# Mutating a minibinder against a rubrerythrin family protein

The target is a rubrerythrin family protein from Bacillales.

Target sequence: MDEKQRQRVIRELNRFLRGRYMGIHQYEYLISHAKEPKVRELLQEFQQHAKLGAQKIAKRIQDLGGQAVDGVGVMGELREWMQTFREPPQNSRDILHDALLGENKYGIHFSHRMVAGDLDEESKRIVDTVLEEDQKRVDQLKKQLQLLPTP

Starting binder sequence: SEVKRELSIAIVNFLFYLFIYLIDIANADDDDDDDKEYKKKTKKLIKELKKDFKKDVKEILKKLQ

Co-folded model of the target and the binder:
Amino acid sequence: MDEKQRQRVIRELNRFLRGRYMGIHQYEYLISHAKEPKVRELLQEFQQHAKLGAQKIAKRIQDLGGQAVDGVGVMGELREWMQTFREPPQNSRDILHDALLGENKYGIHFSHRMVAGDLDEESKRIVDTVLEEDQKRVDQLKKQLQLLPTP
Amino acid sequence: SEVKRELSIAIVNFLFYLFIYLIDIANADDDDDDDKEYKKKTKKLIKELKKDFKKDVKEILKKLQ
């Protein structure tokens, strides 16, 4: 991989990594509102898995000679501030639904679009692994929502 | 209340990604060919983000009707 391609890949992976940290922070927000221990523990497990996925991306950036971003940045802090003005999730169904939206719509869909076509094969493999882990969490969230009583 | 929550989630995520892309464009060097291509790709991502947001808002508001 030539130097210009290496720099492009590092830049793309860091953009992807910012999205990963945003998802981790969204789990923190939802965990803070979870009143049922089983729901809270599920979200904590998902957050831990998401952190491990972010570490895989950071390691690849470092292996390429780049510097991995270490958080969501100023815009992520603004996003968290804006959440304080939102109506918080009121129950376990809302929490699980919000987690599903975050992972499926705003995580996997946007992340896949960000990096398509610009990565070397090893970086693509690592990104695909992380997105597959996201899909497993989406499948579990859908299952949990189906087990809740309908209104 | 669910419509309000879904709408606020869509707005917050739209602004988060929009600002990431705008910062990337502002940091790109117009004299560098690789940065020019990165900037062009990022502008396409903004167009797709706007299109997806518009569609999401329409679908969310449709639940009120």
């Amino acid at each position: 991989m030539d130097e210009k391609q290496r720099q492009r890949v590092i830049r793309e992976l860091n953009r992807f990594l910012r999205g990963r940290y945003m998802g981790i922070h969204q789990y923190e927000y939802l965990i803070s509102h979870a009143k049922e221990p089983k729901v809270r523990e599920l979200l904590q497990e998902f957050q831990q898995h998401a952190k491990l996925g972010a570490q895989k991306i950071a390691k690849r950036i470092q292996d390429l000679g780049g510097q991995a971003v270490d958080g969501v940045g100023v815009m992520g802090e603004l996003r968290e501030w804006m959440q304080t003005f939102r109506e918080p999730p009121q129950n376990s169904r809302d929490i699980l639904h919000d987690a599903l939206l975050g992972e499926n719509k705003y995580g996997i869909h946007f992340s896949h679009r960000m990096v398509a076509g610009d990565l070397d094969e090893e970086s693509k493999r690592i990104v695909d692994t992380v997105l597959e882990e996201d899909q497993k969490r989406v499948d579990q969230l859908k299952k949990q929502l189906q087990l809740l009583p309908t209104p | 209340s669910e419509v309000k929550r879904e709408l606020s989630i869509a707005i917050v995520n739209f602004l988060f990604y929009l600002f990431i892309y705008l910062i990337d464009i502002a940091n790109a060097d117009d004299d560098d060919d690789d940065d020019k291509e990165y900037k062009k790709k990022t502008k396409k991502l903004i167009k797709e983000l706007k299109k997806d947001f518009k569609k999401d808002v329409k679908e969310i508001l449709k639940k009120l009707q």

All structures and binding effects here are computed, not measured, and may be mistaken.

## Round 1: E6L

E6, in the binder's first helix, rests against target H97 and hydrogen-bonds to it. How does E6L change affinity for the target?

Prediction: It probably lowers it sharply, so the starting sequence remains the working design. No reliable complex emerges. Leucine's side chain cannot hydrogen-bond, which may matter in this particular sequence.

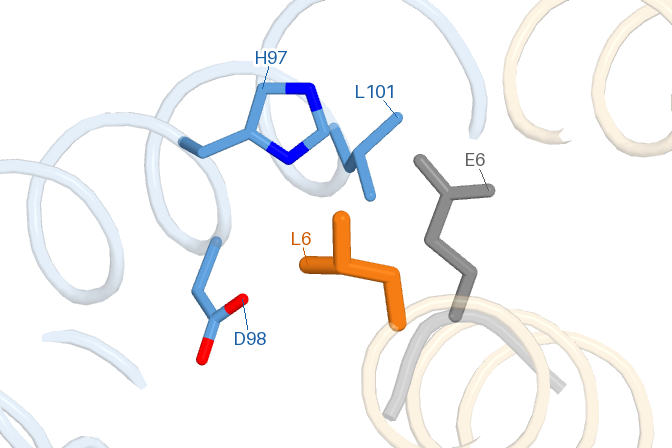
E6L near target H97, D98 and L101, with the old side chain gray, the new one orange and target residues blue. Here and below, any dashes link polar atoms that lie close in one sampled model; only those that persist from model to model count as bonds in the text.

## Round 2: F19Y+D24R

In the first helix, F19 touches target M75, and D24 forms a salt bridge with target R15. Would F19Y+D24R bind any differently from the working design?

Prediction: Yes, far more weakly, with no trustworthy placement on the target. Arginine at 24 plausibly repels target R15, although F19Y may contribute.

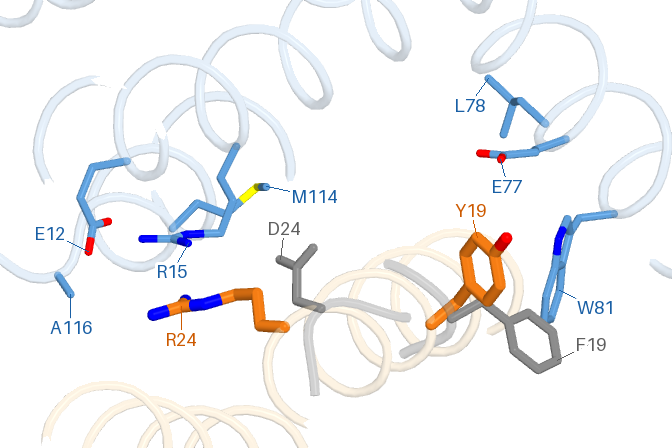
D24R and F19Y, with target residues including E12, R15, L78 and W81.

## Round 3: Y38K+L49F

In the binder's second helix, Y38 lies against target R11 and R15, hydrogen-bonding to the latter, while L49 meets target F110. Does Y38K+L49F improve recognition?

Prediction: No, recognition worsens greatly, and the binding geometry becomes uncertain. Lysine probably suits its arginine neighbors poorly, and phenylalanine may crowd target F110.

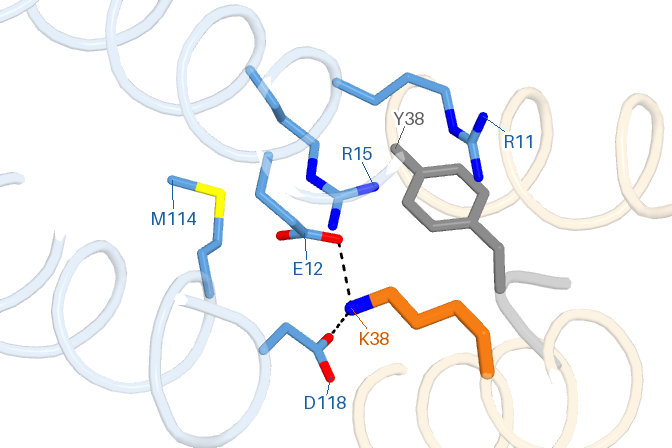
Y38K beside target R11, E12 and R15.

## Round 4: R5K+A10T+D35I

First-helix R5 forms salt bridges with target D94 and D98, and A10 grazes target Y106. Second-helix D35 pairs with target R11. What verdict describes the binding consequence of R5K+A10T+D35I?

Prediction: None. The variant performs about equally and is not kept. K5 retains only the bridge to target D94, T10 still grazes target Y106, and I35 leans on target R11. New packing by binder F16 and Y17 may offset the lost bridges.

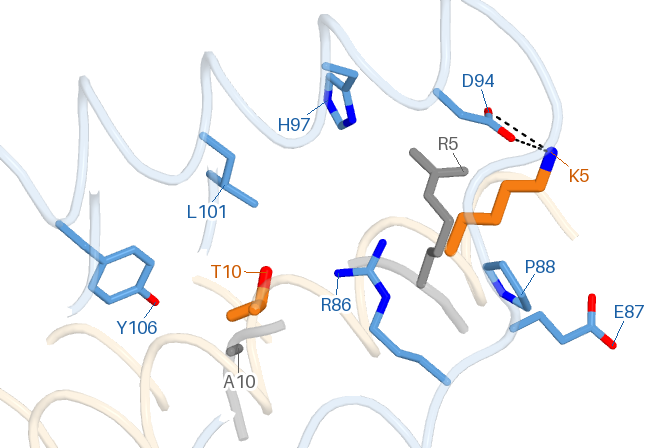
R5K and A10T, with target residues including E87, D94 and Y106.

## Round 5: E6D+D24E+Y38L

Binder E6 contacts target H97, D24 pairs with target R15, and Y38 covers target R11 and R15. True or false: would E6D+D24E+Y38L cost some binding?

Prediction: True, much is lost, and no dependable complex forms. Both acids keep their charge, so their altered reach or the missing aromatic ring may be responsible.

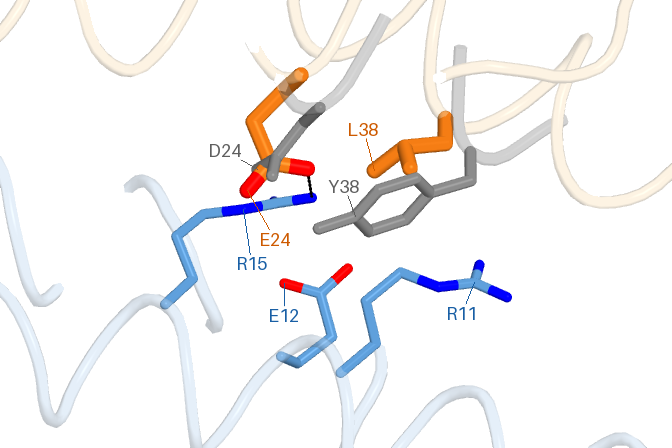
Y38L and D24E near target R11, E12 and R15.

## Round 6: D24E+T42D+D56Q

Binder D24 pairs with target R15, to which second-helix T42 hydrogen-bonds. Farther along, D56 pairs with target K105. How does D24E+T42D+D56Q change affinity?

Prediction: It probably lowers it. E24 and D42 both bridge to target R15, while Q56 only hydrogen-bonds to target K105. Binder Y17 also loses its hydrogen bond to the backbone of target Y106. These losses may outweigh the added charge pair.

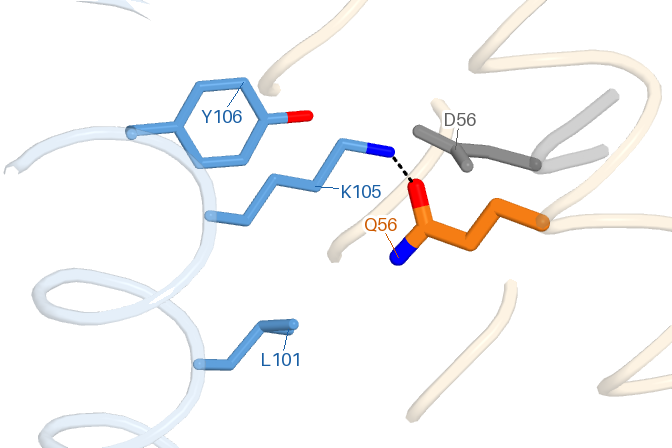
D56Q near target L101, K105 and Y106.

## Round 7: R5H+D34Q

Binder R5 pairs with target D94 and D98, and second-helix D34 with target R8. Would R5H+D34Q make any difference to binding?

Prediction: Yes, it becomes much weaker, and the binder cannot be placed reliably. Two largely neutral replacements probably remove charge anchors from both helices at once.

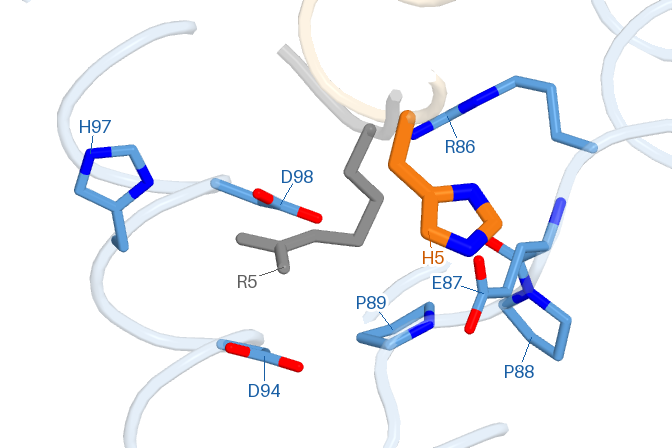
R5H laid onto the earlier design's pose, near target E87, D94 and D98.

## Round 8: R5Y+Y38L+K41R

Binder R5 bridges to target D94 and D98, Y38 rests on target R11 and R15, and second-helix K41 pairs with target D118. Does R5Y+Y38L+K41R improve recognition?

Prediction: No, it worsens severely, leaving no credible bound arrangement. Losing the charge at 5 or the ring at 38 seems a likelier cause than the conservative K41R.

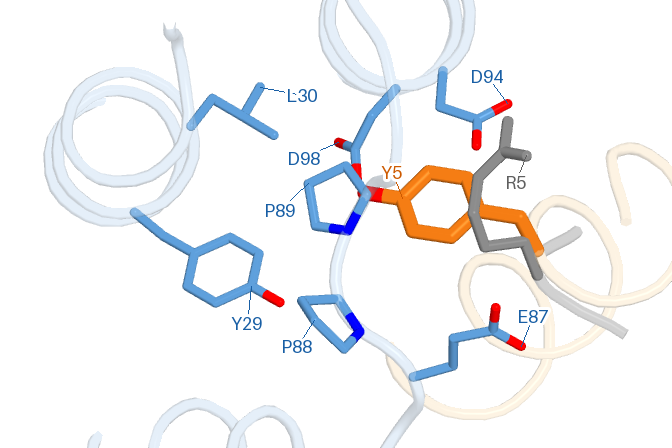
R5Y among target residues including P89, D94 and D98.

## Round 9: A10I

First-helix A10 only brushes target Y106. What is the binding consequence of A10I?

Prediction: Improvement. A10I enters the working design. I10 still hardly reaches target Y106, so its own contacts do not explain the gain. The helix may settle differently: binder R5 and S8 now engage target E87, and binder Y17 replaces I9 in packing against target Y106.

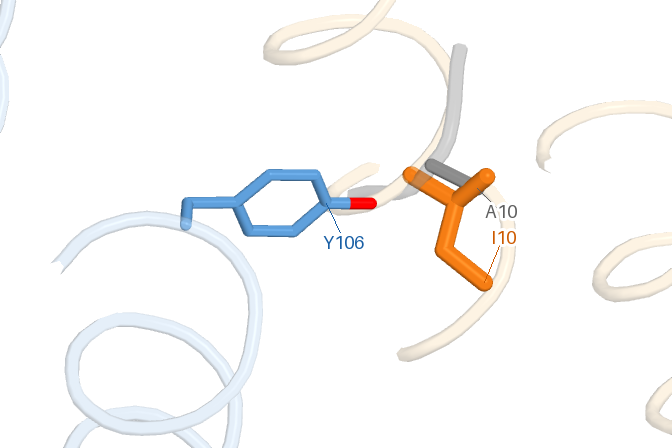
A10I beside target Y106.

## Round 10: Y17F+D56G

First-helix Y17 nestles among target Y106, F110 and M114 and hydrogen-bonds to the Y106 backbone. Binder D56 pairs with target K105. True or false: would Y17F+D56G sacrifice binding?

Prediction: True, binding declines. F17 keeps the packing without the hydrogen bond, and G56 makes no lasting contact. Either polar loss could matter, as could glycine's tendency to loosen helices.

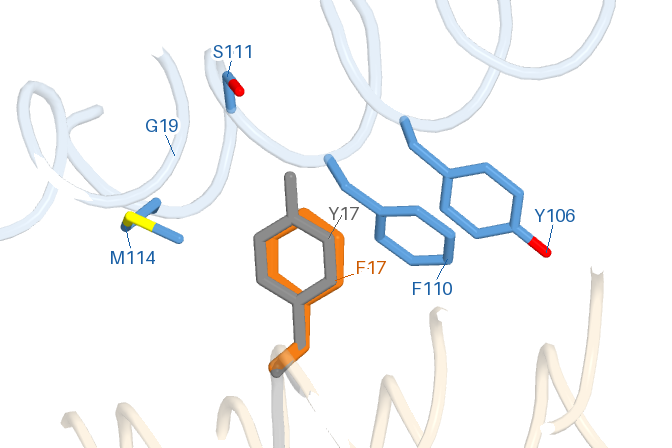
Y17F among target residues including Y106, F110 and M114.

## Round 11: R5V+L49V+D52S

Binder R5 pairs with target D94 and D98. Second-helix L49 and D52 touch target F110, and D52 also bridges to target R113. How does R5V+L49V+D52S change affinity?

Prediction: It probably falls steeply, with no well-defined complex. Shortening three side chains and removing two charges likely strips away both packing and electrostatic attraction.

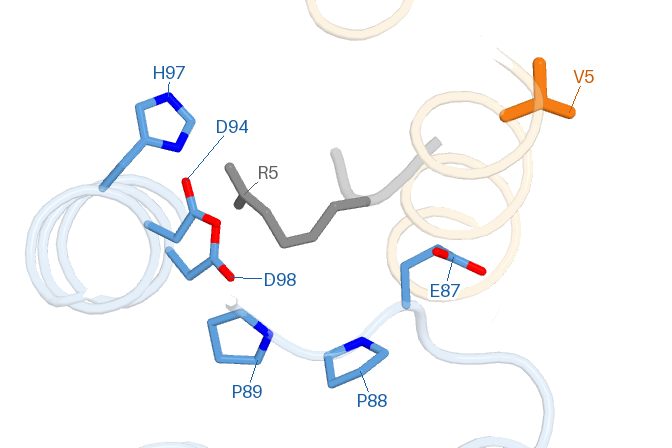
R5V superimposed on the earlier design's pose, near target E87, D94 and D98.

## Round 12: N13F+Y38F

First-helix N13 touches target Y106. Binder Y38 lies on target R11 and R15, hydrogen-bonding to R15. Would N13F+Y38F bind differently from the working design?

Prediction: Yes, more strongly, and both mutations are carried forward. F13 reaches target M22, Q26, G102 and Y106, apparently filling a pocket. F38 gives up the hydrogen bond but packs along target R11, E12 and R15. Broader packing probably helps, though neither mutation can be credited separately.

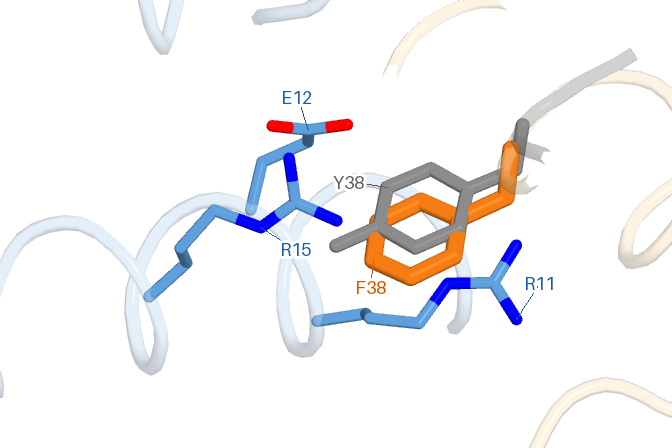
Y38F against target R11, E12 and R15.

## Round 13: K41R

Binder K41 now bridges to target E12 and D118 and hydrogen-bonds to the backbone of target M114. Does K41R improve recognition?

Prediction: No, recognition is essentially unaffected, and lysine stays. R41 keeps only the bridge to target E12 and approaches the like-charged target R15. The lost contacts therefore seem dispensable here.

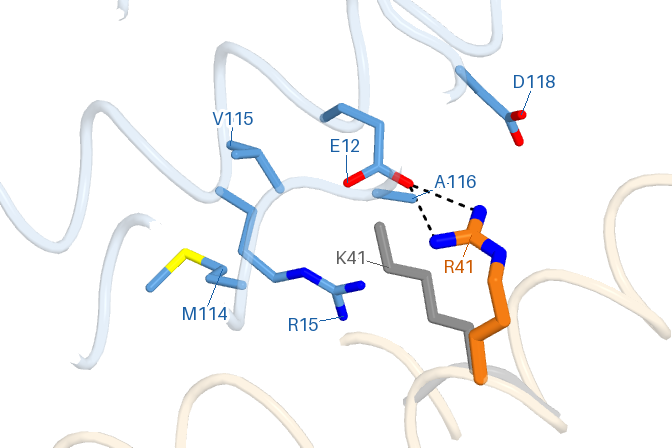
K41R near target E12, R15, M114 and D118.

## Round 14: E2Q+F38H+L45D

E2, near the binder's N-terminus, has no stable target contact. In the second helix, F38 covers target R11, E12 and R15, and L45 meets target R113 and M114. Which word sums up the effect of E2Q+F38H+L45D on binding?

Prediction: Decline. Q2 skims target D94 and H97, H38 touches and hydrogen-bonds to target R11 alone, and D45 pairs with target R15. The new polar contacts apparently fail to repay the lost nonpolar packing.

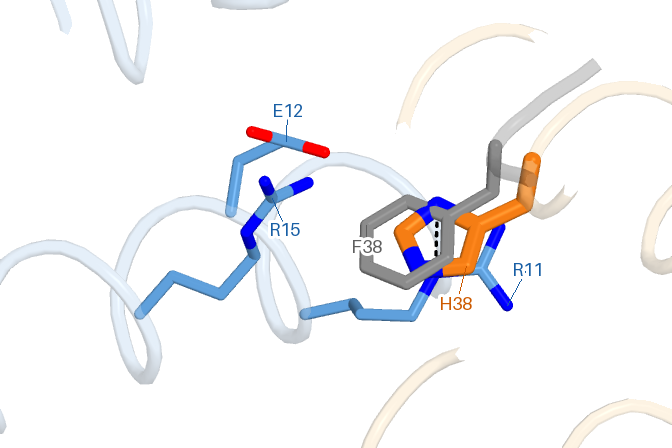
F38H beside target R11, E12 and R15.

## Round 15: Y21D+D52V+D56W

First-helix Y21 leans on target R15, while binder D52 and D56 pair with target R113 and K105, respectively. True or false: would Y21D+D52V+D56W cost binding?

Prediction: True, and the loss is large. D21 bridges to target R15, V52 touches target F110, and W56 spreads over target K105, Y106, H109 and F110. However, both original bridges vanish and binder Y17 lets go of target Y106, which may outweigh the additions.

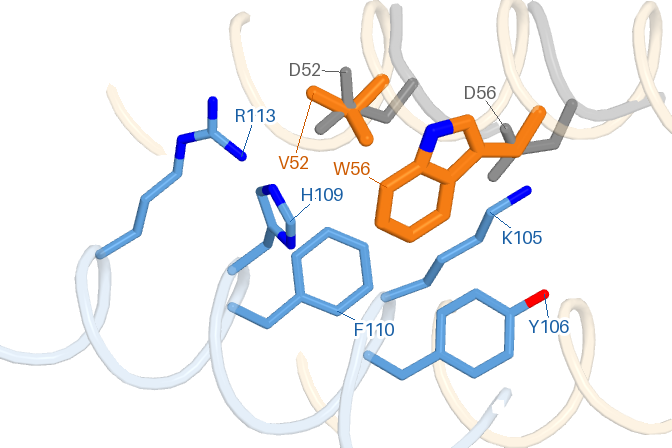
D56W and D52V near target K105, Y106, H109, F110 and R113.

## Round 16: K4H+I9R+K41H

In the first helix, K4 pairs with target E87, and I9 sits against target D98 and L101. Binder K41 bridges to target E12 and D118. How does K4H+I9R+K41H change affinity?

Prediction: It probably drops greatly. H4 and H41 touch target E87 and M114, respectively, without salt bridges. R9 pairs with target D98 but leaves L101 and presses against target R86. Repulsion there may compound the lost attractions.

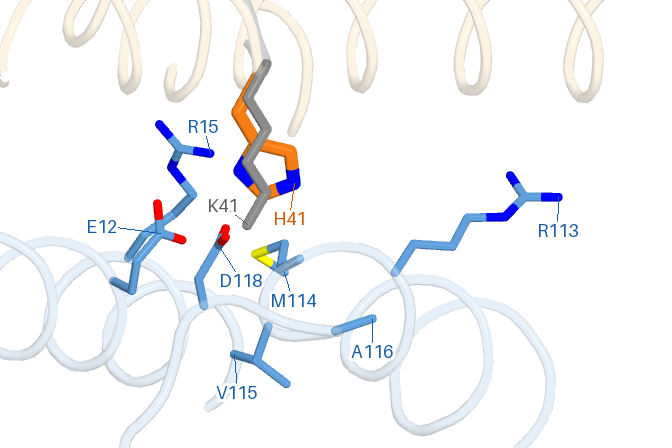
K41H near target E12, M114 and D118.

## Round 17: F13E+I20W

Binder F13 sits among target M22, Q26, G102 and Y106, and first-helix I20 touches target R18. Would F13E+I20W bind any differently?

Prediction: Yes, much more weakly. E13 pairs with target R79 and keeps only Y106 of its former neighbors, while W20 adds target M22 and M75. Emptying the pocket is a plausible cause, though the bulky tryptophan may also shift the helix.

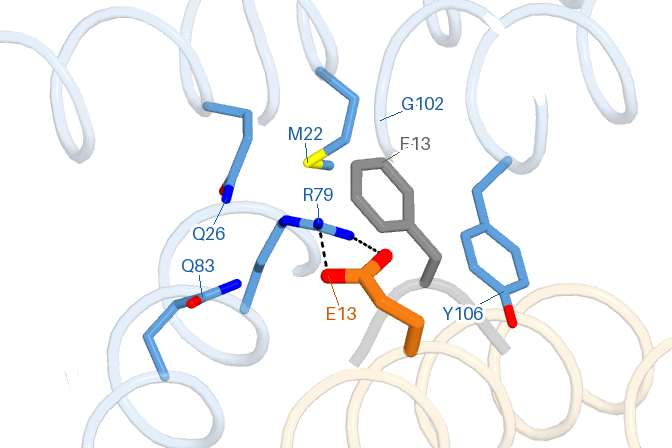
F13E among target M22, Q26, R79, G102 and Y106.

## Round 18: F13L+F38D

Binder F13 occupies the pocket by target M22 and Y106, and F38 lies along target R11, E12 and R15. Does F13L+F38D improve recognition?

Prediction: No, it deteriorates sharply, and no convincing complex remains. Both aromatic surfaces are gone, and aspartate may be repelled by target E12 despite the nearby arginines.

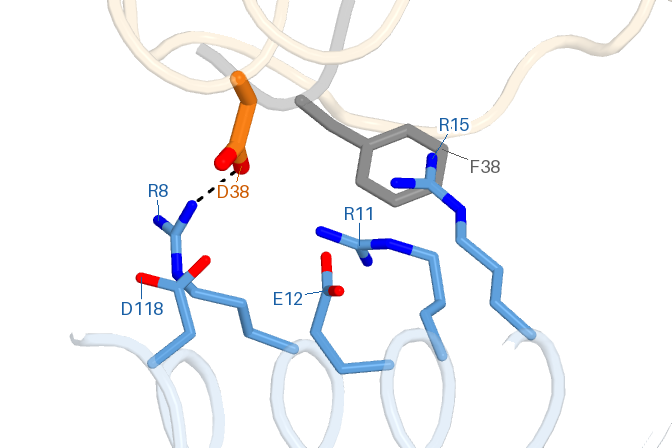
F38D near target R8, R11, E12 and R15.

## Round 19: E6L+F16G+K41R

Binder E6 hydrogen-bonds to target H97, first-helix F16 contacts target G19, M22, M75 and M82, and K41 pairs with target E12 and D118. What does E6L+F16G+K41R mean for binding?

Prediction: Improvement. All three mutations are kept. L6 and G16 scarcely touch the target, and R41 bridges to target E12 while sitting near target R15. Binder Y17 gains contact with target M22, perhaps using room left by F16, but the contacts do not really explain the gain. E6L alone harms the starting design, so its effect seems to depend on context.

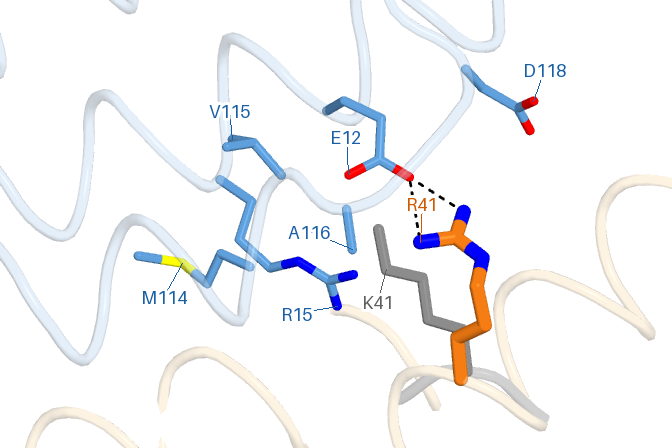
K41R with target E12, R15, M114 and D118.

## The design with E6L+A10I+N13F+F16G+Y38F+K41R

The best design overall comes from round 19 and is predicted to bind far better than the starting binder.

Final sequence: SEVKRLLSIIIVFFLGYLFIYLIDIANADDDDDDDKEFKKRTKKLIKELKKDFKKDVKEILKKLQ

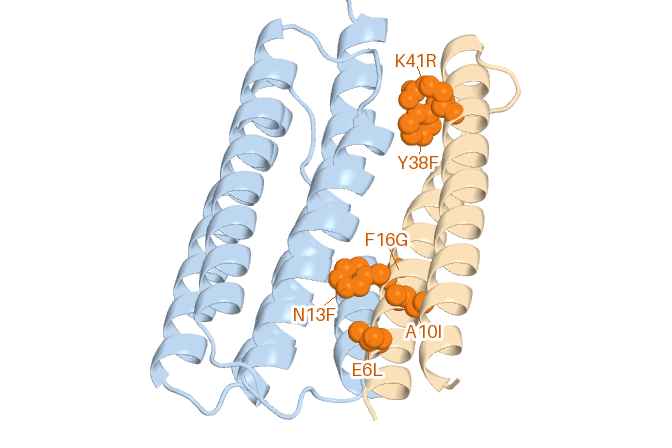
The whole final complex, with the target pale blue, the binder pale orange and side chains that differ from the start as orange spheres.

## What this target wants from a binder

The predictions favor an aromatic center: phenylalanine at binder position 13 between target M22 and Y106, and tyrosine at 17, which both packs and hydrogen-bonds to the target backbone. On the second helix, they favor phenylalanine at 38 across target R11, E12 and R15, with leucines retained at 45 and 49 beside target M114 and F110. Isoleucine at 10 is the only gain traced to a single mutation, while position 16 can do without a large side chain.

Around this center, the predictions favor complementary charges. The binder needs a positive residue at 5 for target D94, and accepts lysine or arginine at 41 for target E12. Aspartates at binder positions 24, 34, 52 and 56 face target R15, R8, R113 and K105, respectively.

The predictions disfavor neutralizing or reversing those charges, shrinking the rings at 13 and 38, and putting charges at packing positions 9, 13, 21, 38 and 45, even where a new salt bridge forms. Most of this evidence comes from combined mutations, so each position's share remains an inference.